# Side-chain swaps in a nanobody against a DUF86 protein

A lone phenylalanine stands out among the aliphatic, polar and charged residues of a mostly helical site on the target, a DUF86 domain-containing protein from unclassified Planctomycetota. The binder is a 115-residue nanobody, numbered sequentially rather than by an antibody scheme. All structures and outcomes here are computed predictions, and none is measured.

Target sequence: MVNQEIITRLFSLLNQYLSELKAEQQITWDDFSKGVKFKRYIERTLQMAIEVCFDAGNHIISDEGWPEAKTNREIFVRLSEKRVISASLLEDLLQMSSFRNRVVHDYADINPEVVFGILRNHLKDFESYISEILKWIESQN

Starting nanobody: QVQLQESGGGLVQAGGSLRLSCAASGSTSSYIFMTWYRQAPGKQREWVATMMVLVEDTYASSVEGRFTLSRDNAKNTVYLQMNSLKPEDTAVYYCNLGDSDDDYWGQGTQVTVSS

Backbone model:
Amino acid sequence: MVNQEIITRLFSLLNQYLSELKAEQQITWDDFSKGVKFKRYIERTLQMAIEVCFDAGNHIISDEGWPEAKTNREIFVRLSEKRVISASLLEDLLQMSSFRNRVVHDYADINPEVVFGILRNHLKDFESYISEILKWIESQN
Amino acid sequence: QVQLQESGGGLVQAGGSLRLSCAASGSTSSYIFMTWYRQAPGKQREWVATMMVLVEDTYASSVEGRFTLSRDNAKNTVYLQMNSLKPEDTAVYYCNLGDSDDDYWGQGTQVTVSS
């Protein structure tokens, strides 16, 4: 049975990161592309949001007694296999996992247009993750 | 298949208050997020506030302390109480379900704050 106290704490943290990102969504491309510091801030904040998603997924897998995910990608695959999240959300989250892996590699430099695109168009993926998980938890009553 | 209806906008003097409503219909009994955005003429849409079940509401820094979210679950309605209004709050206010690929939006409600 999922520990709702832990999930609520993780989703509160995720929502805090989302608020920080949403506050920056109105930035223009011209302003975004002027310097590397802002790009790094957005990259790091996105990384932390994605890692909270990994943590929440791992807690669900553990509390349900499902087989341990061996990789971060497998966390999302396992949740989709168990119908915790939809197949369409899985596709989006796998792309986010790939983005996070690129952020953590020391010698990879991410195209600023990719970071800008995620900021403008893909914060909803995190909201869908929260919403689908909370709906699934409610259905387990 | 979700429909959103905003209301409560209007003209108010600086320092005044308004309460916006966002009513949802359709299969809405389990909606998790209700988000307010606003768009002033000639500007890009900006985030204002998010209500999420089970956790604290969040607000843009420009409105924190002045705006307050509340919900009436029986009516599937979220409210945005706007106090201490400023001319820079003048915008069309939109509510949104931010957890769907097919974003559901109302037509918006105009808020005009005169100095």

Each mutant is built from and compared with the incumbent, the best design so far.

## Mutant 1

According to the structural model, p.Gly98Ile/p.Asp99Ile/p.Ser100Leu greatly decreases binding. The original CDR3 residues only graze target Lys124, Glu127, Ser128, Ser131 and Lys135, and the mutant has no reliable placement. A wholly hydrophobic stretch may suit this polar surface poorly. The starting design stays.

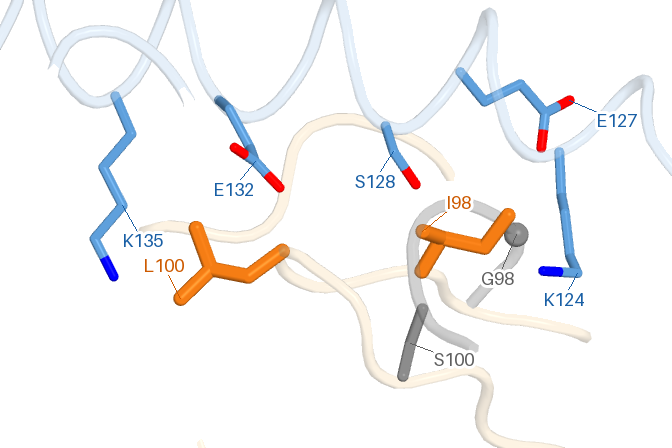
Swaps p.Gly98Ile/p.Ser100Leu near target Lys124, Glu127 and Ser128, with old side chains gray, new ones orange and target residues blue. Here and below, any dashes link polar atoms that lie close in one sampled model; the discussion ignores those that don't recur across predictions.

## Mutant 2

With p.Leu54Val/p.Val55Ser in place, predicted binding is far worse, and the pair is dropped. In CDR2, Leu54 skims target Thr8 and Leu134, while Val55 rests against target Ser12. Shrinking both may remove useful nonpolar surface, although the mutant's position is too uncertain to tell.

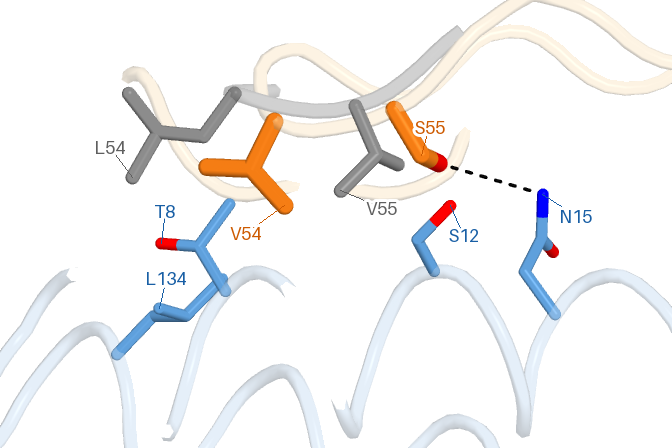
Swaps p.Leu54Val/p.Val55Ser with target Thr8, Ser12, Asn15 and Leu134.

## Mutant 3

The p.Leu54Phe/p.Gly98Ala mutant is expected to bind far less tightly than the incumbent, which stays. Binder Leu54 and Gly98 make only marginal contact, and enlarging both yields no dependable complex. Those light contacts do not explain so large a loss.

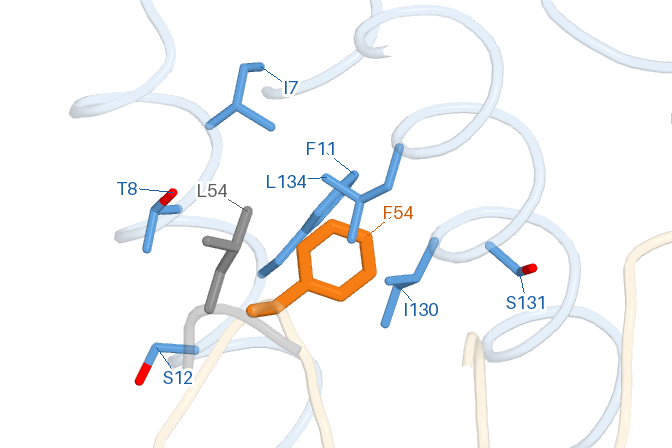
Swap p.Leu54Phe, laid onto the earlier pose, near target Thr8, Phe11 and Leu134.

## Mutant 4

In the model, p.Val53His/p.Leu54Ile sharply decreases binding and is discarded. Both original CDR2 residues brush target Leu134, and the mutant finds no convincing fit. A polar ring or altered branching might disturb the loop.

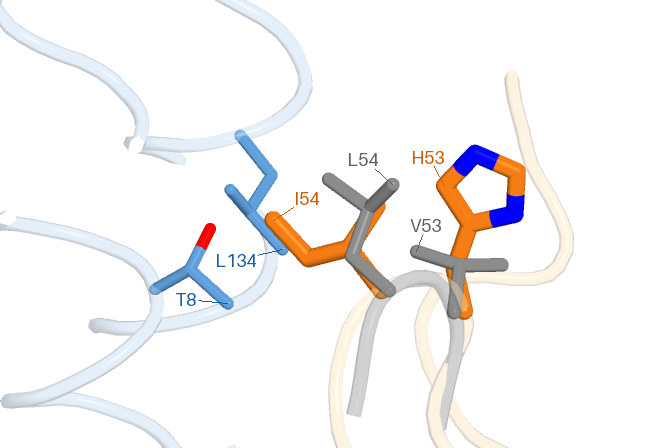
Swaps p.Val53His/p.Leu54Ile, laid onto the earlier pose, with target Thr8 and Leu134.

## Mutant 5

With p.Ile32Tyr/p.Val53Tyr/p.Asp101Arg, the nanobody is predicted to bind better and becomes the incumbent. Tyr32 in CDR1 keeps isoleucine's packing against target Ser131, Leu134 and Lys135, and also reaches Glu138, to which it hydrogen bonds. Binder Tyr53 grazes that glutamate too.

In CDR3, Arg101 trades aspartate's salt bridge with target Lys124 for light contact with Ser86, Ser88 and Glu132, while the backbone of binder Ser100 gains a hydrogen bond to target Ser128. Tyrosine's reach and hydroxyl plausibly help, but no swap is isolated.

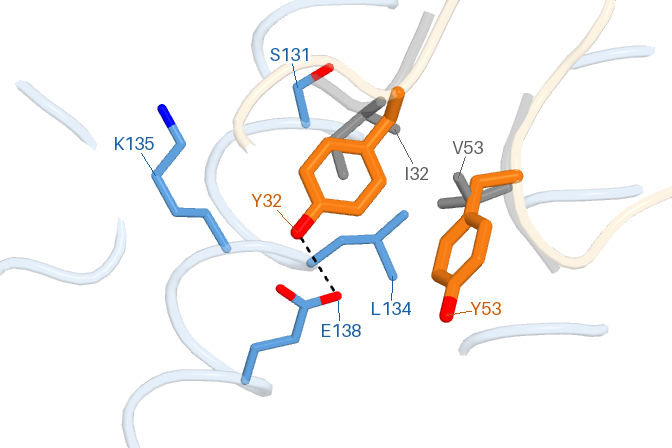
Swaps p.Ile32Tyr/p.Val53Tyr with target Ser131, Leu134, Lys135 and Glu138.

## Mutant 6

The p.Ser100Glu mutant is expected to bind far less tightly and is not kept. Binder Ser100 lies against target Lys124 and hydrogen bonds to Ser128 through backbone and side chain. Glutamate gives no trustworthy pose despite the nearby lysine, suggesting that it is too large for this close approach.

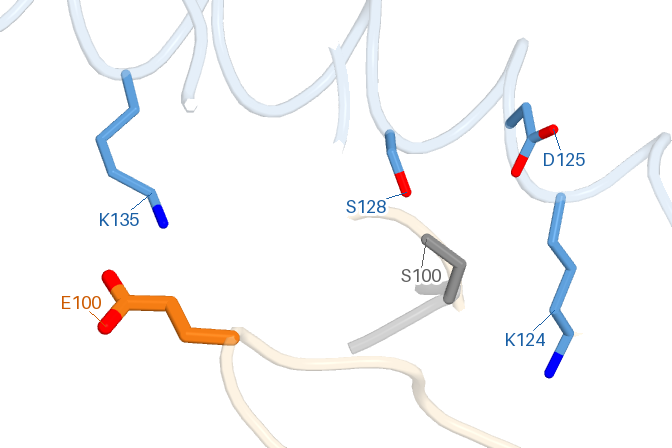
Swap p.Ser100Glu, laid onto the earlier pose, near target Lys124, Asp125 and Ser128.

## Mutant 7

According to the model, p.Phe33Asn/p.Leu54Ile/p.Arg101Lys greatly decreases binding, so the incumbent stands. Phe33 in CDR1 presses against target Glu127 and Ile130, whereas binder Leu54 and Arg101 are peripheral. Loss of the ring's nonpolar surface is a reasonable suspect, but the mutant cannot be placed reliably.

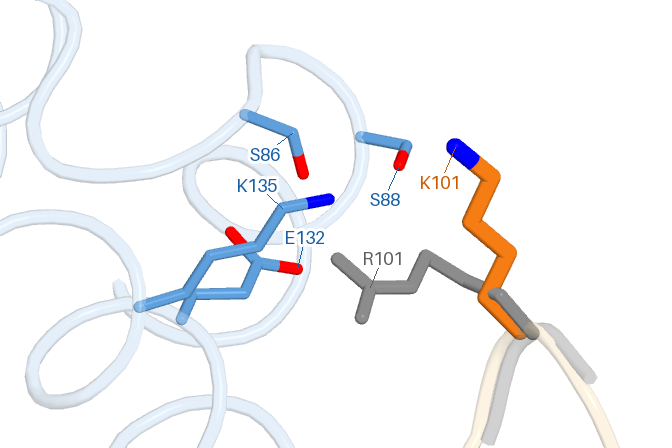
Swap p.Arg101Lys with target Ser86, Ser88, Glu132 and Lys135.

## Mutant 8

With p.Thr35Ser/p.Thr50Val, computed binding is far worse, and neither swap is retained. Thr35 in CDR1 grazes target Lys22, and Thr50 in CDR2 hydrogen bonds to it. Valine has threonine's shape without its hydroxyl, which may leave the lysine less well accommodated. No credible complex emerges.

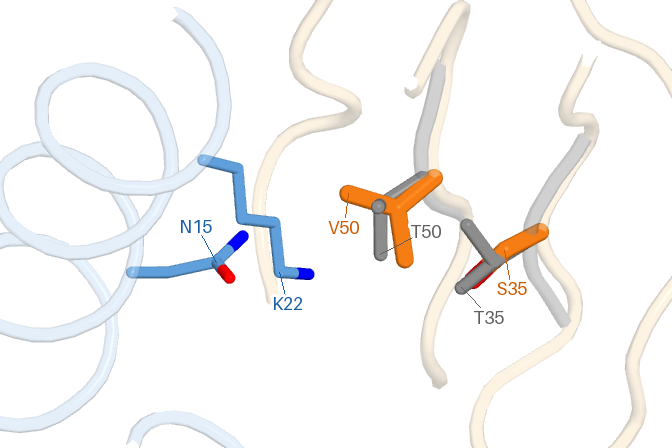
Swaps p.Thr35Ser/p.Thr50Val, laid onto the earlier pose, with target Asn15 and Lys22.

## Mutant 9

The p.Thr58Tyr/p.Arg101Ala mutant is predicted to bind much less tightly and is set aside. Thr58 in CDR2 sits against target Ser19, where a ring may not fit, and alanine removes a positive charge near target Glu132. Without a settled pose, either could be responsible.

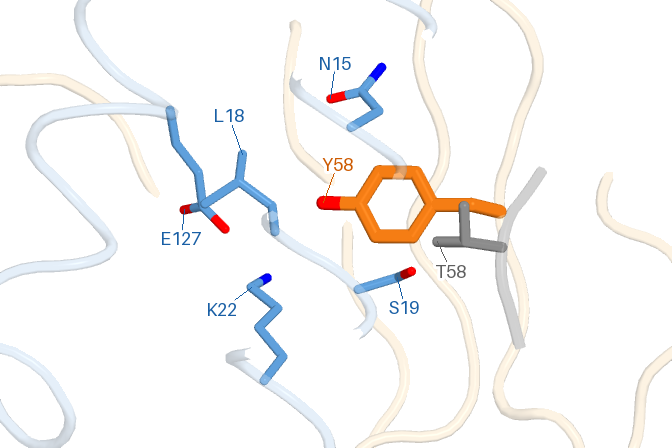
Swap p.Thr58Tyr near target Asn15, Leu18, Ser19 and Lys22.

## Mutant 10

The model indicates that p.Phe33Trp/p.Thr50Asp strongly decreases binding, leaving the incumbent unchanged. Aspartate could in principle pair with target Lys22, the partner of binder Thr50, but no reliable arrangement appears. Tryptophan may overfill phenylalanine's space against target Glu127 and Ile130, or the carboxylate may be costly to bury.

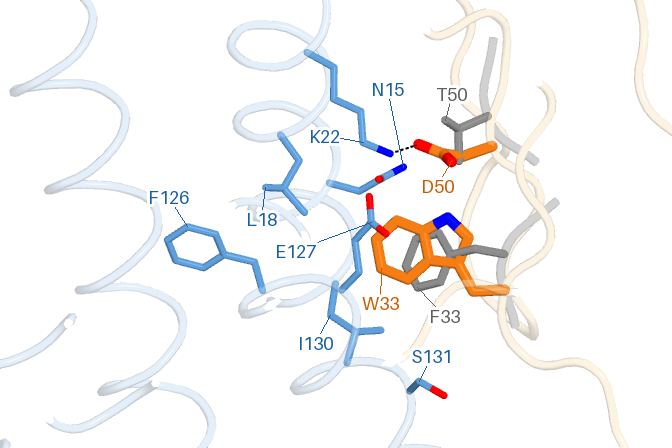
Swaps p.Phe33Trp/p.Thr50Asp near target Leu18, Lys22, Glu127 and Ile130.

## Mutant 11

With p.Met52Ile in place, predicted binding is far better, and the swap is carried forward. Met52 in CDR2 contacts target Phe11, Asn15 and Ile130; isoleucine keeps the latter two. Binder Phe33 now packs against target Leu18, binder Leu54 meets target Thr8 more closely, and binder Thr58 hydrogen bonds to target Asn15.

Framework Trp47 loses target Ala23, and binder Thr50 loses its bond to target Lys22. The shorter, less flexible side chain may let the surrounding surface seat better overall.

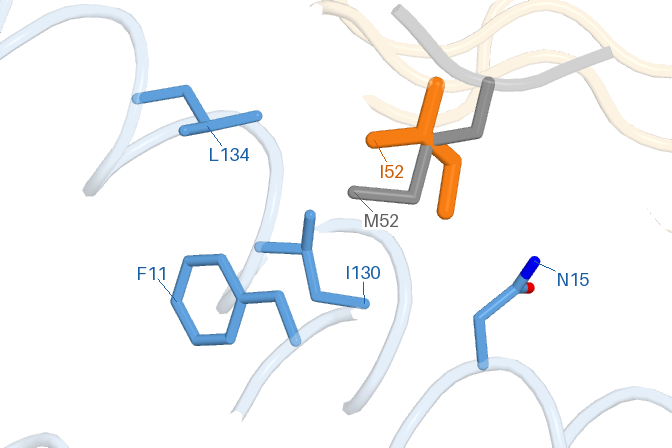
Swap p.Met52Ile with target Phe11, Asn15, Ile130 and Leu134.

## Mutant 12

The p.Ser30Arg/p.Ser100Gly mutant is expected to bind more tightly and takes over as incumbent. Neither serine holds a steady contact at this stage. Arg30 in CDR1 forms a salt bridge with target Glu138, and the backbone of binder Gly100 hydrogen bonds to target Ser128 and Ser131.

Binder Asp99 also gains a salt bridge with target Lys135, and binder Arg101 settles against target Leu89. Glycine may let CDR3 approach the helix more closely, though the two contributions cannot be separated.

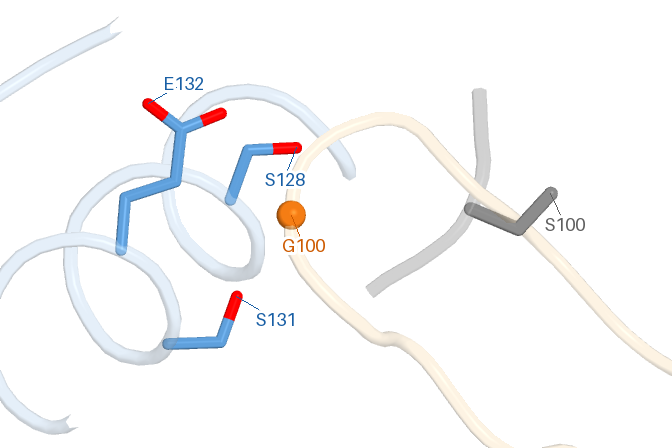
Swap p.Ser100Gly, with the old binder laid onto the new pose, beside target Ser128, Ser131 and Glu132.

## Mutant 13

According to the model, p.Asp103Glu leaves binding essentially unaffected, so aspartate stays. This CDR3 position exchanges a salt bridge with target Lys124 for packing against it, suggesting that the bridge is not critical.

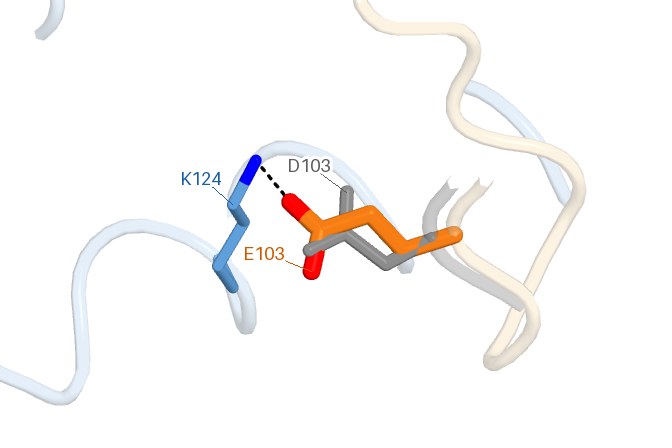
Swap p.Asp103Glu with target Lys124.

## Mutant 14

With p.Glu56Pro/p.Gly98Ile, modelled binding improves, and both swaps are kept. Pro56 in CDR2 gives up a backbone hydrogen bond to target Asn15 and only skims it and Ser12, though it may stiffen the loop. Where glycine merely grazed target Ser131, binder Ile98 makes a backbone hydrogen bond to it and packs against target Glu127. The same isoleucine appears in mutant 1, so that loss probably reflects its companion swaps or the earlier background.

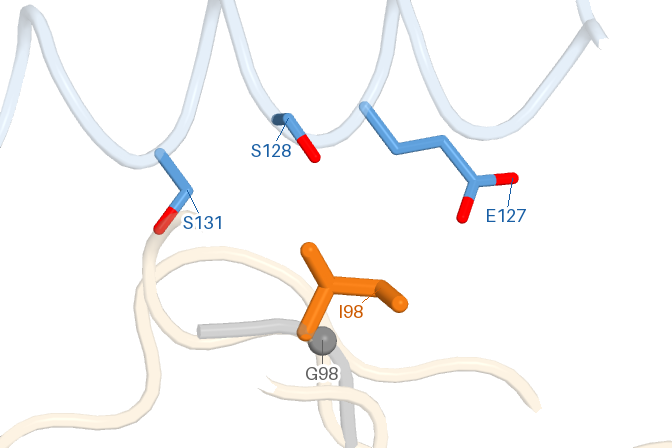
Swap p.Gly98Ile with target Glu127, Ser128 and Ser131.

## Mutant 15

The p.Arg30Gln/p.Tyr53Gln mutant is expected to bind about as well as the incumbent, which is retained. Target Glu138 loses its salt bridge with binder Arg30 and its hydrogen bond with binder Tyr53; the glutamines only brush target Glu138 and Leu134, respectively. The contacts do not explain why this costs so little.

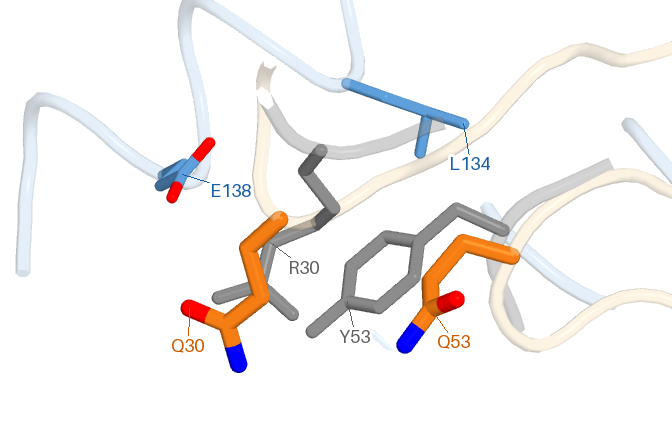
Swaps p.Arg30Gln/p.Tyr53Gln with target Leu134 and Glu138.

## Mutant 16

In the model, p.Phe33Leu/p.Leu54Val/p.Ile98Val leaves binding about the same and is not adopted. Binder Leu33 holds target Glu127 and Ile130 but loses Leu18. Binder Val54 loses packing against target Gln4 and Thr8, while binder Val98 preserves isoleucine's contacts. Binder Thr50 regains its hydrogen bond to target Lys22, perhaps offsetting the smaller side chains.

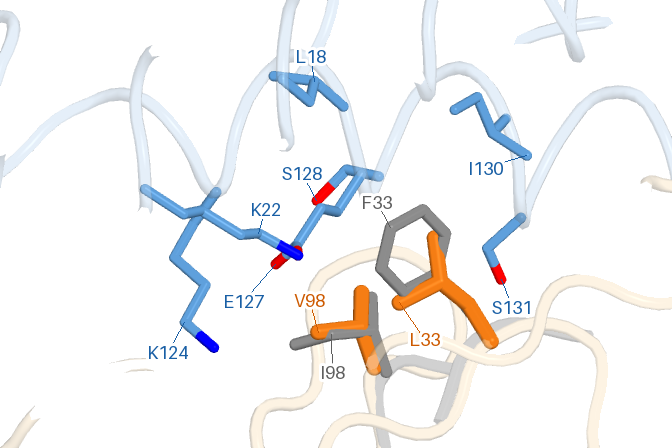
Swaps p.Phe33Leu/p.Ile98Val near target Leu18, Glu127, Ile130 and Ser131.

## What the target favors

The best design is mutant 14, with a confidently modelled interface and far better predicted binding than the start. It carries p.Ser30Arg/p.Ile32Tyr/p.Met52Ile/p.Val53Tyr/p.Glu56Pro/p.Gly98Ile/p.Ser100Gly/p.Asp101Arg.

Final nanobody: QVQLQESGGGLVQAGGSLRLSCAASGSTSRYYFMTWYRQAPGKQREWVATMIYLVPDTYASSVEGRFTLSRDNAKNTVYLQMNSLKPEDTAVYYCNLIDGRDDYWGQGTQVTVSS

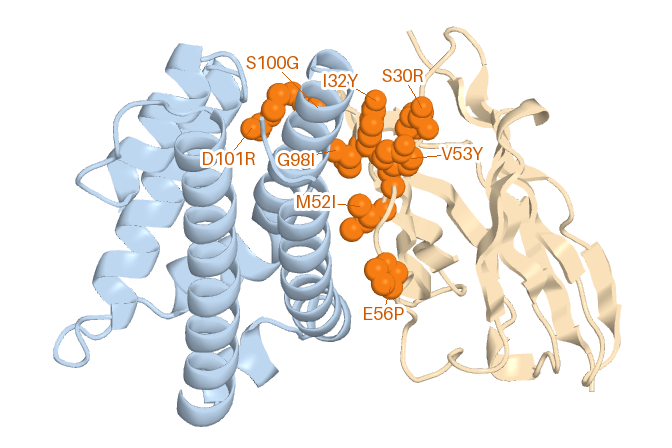
The final complex, with the target pale blue, the binder pale orange and side chains that differ from the start as orange spheres.

The predictions favor a compact hydrophobic center against target Ile130. Binder Ile52 is the only improvement isolated by a single swap, and position 33 accepts phenylalanine or leucine. Around them, binder Tyr32 covers target Ser131, Leu134, Lys135 and Glu138, binder Val55 meets target Phe11, and binder Trp47 and Thr58 engage target Ser19.

In CDR3, the favored pattern is isoleucine or valine at 98 and glycine at 100, both bonding to the target helix through their backbones. Charged neighbors pair binder Asp99 with target Lys135, and binder Arg101 with target Asp92 and Asp125. The bonds from binder Arg30 and Tyr53 to target Glu138 appear dispensable.

The predictions argue most directly against glutamate at binder position 100. Less certainly, because these swaps come in groups, they disfavor asparagine or tryptophan at 33, valine or aspartate at 50, serine at 55, tyrosine at 58, and an entirely hydrophobic run from 98 to 100.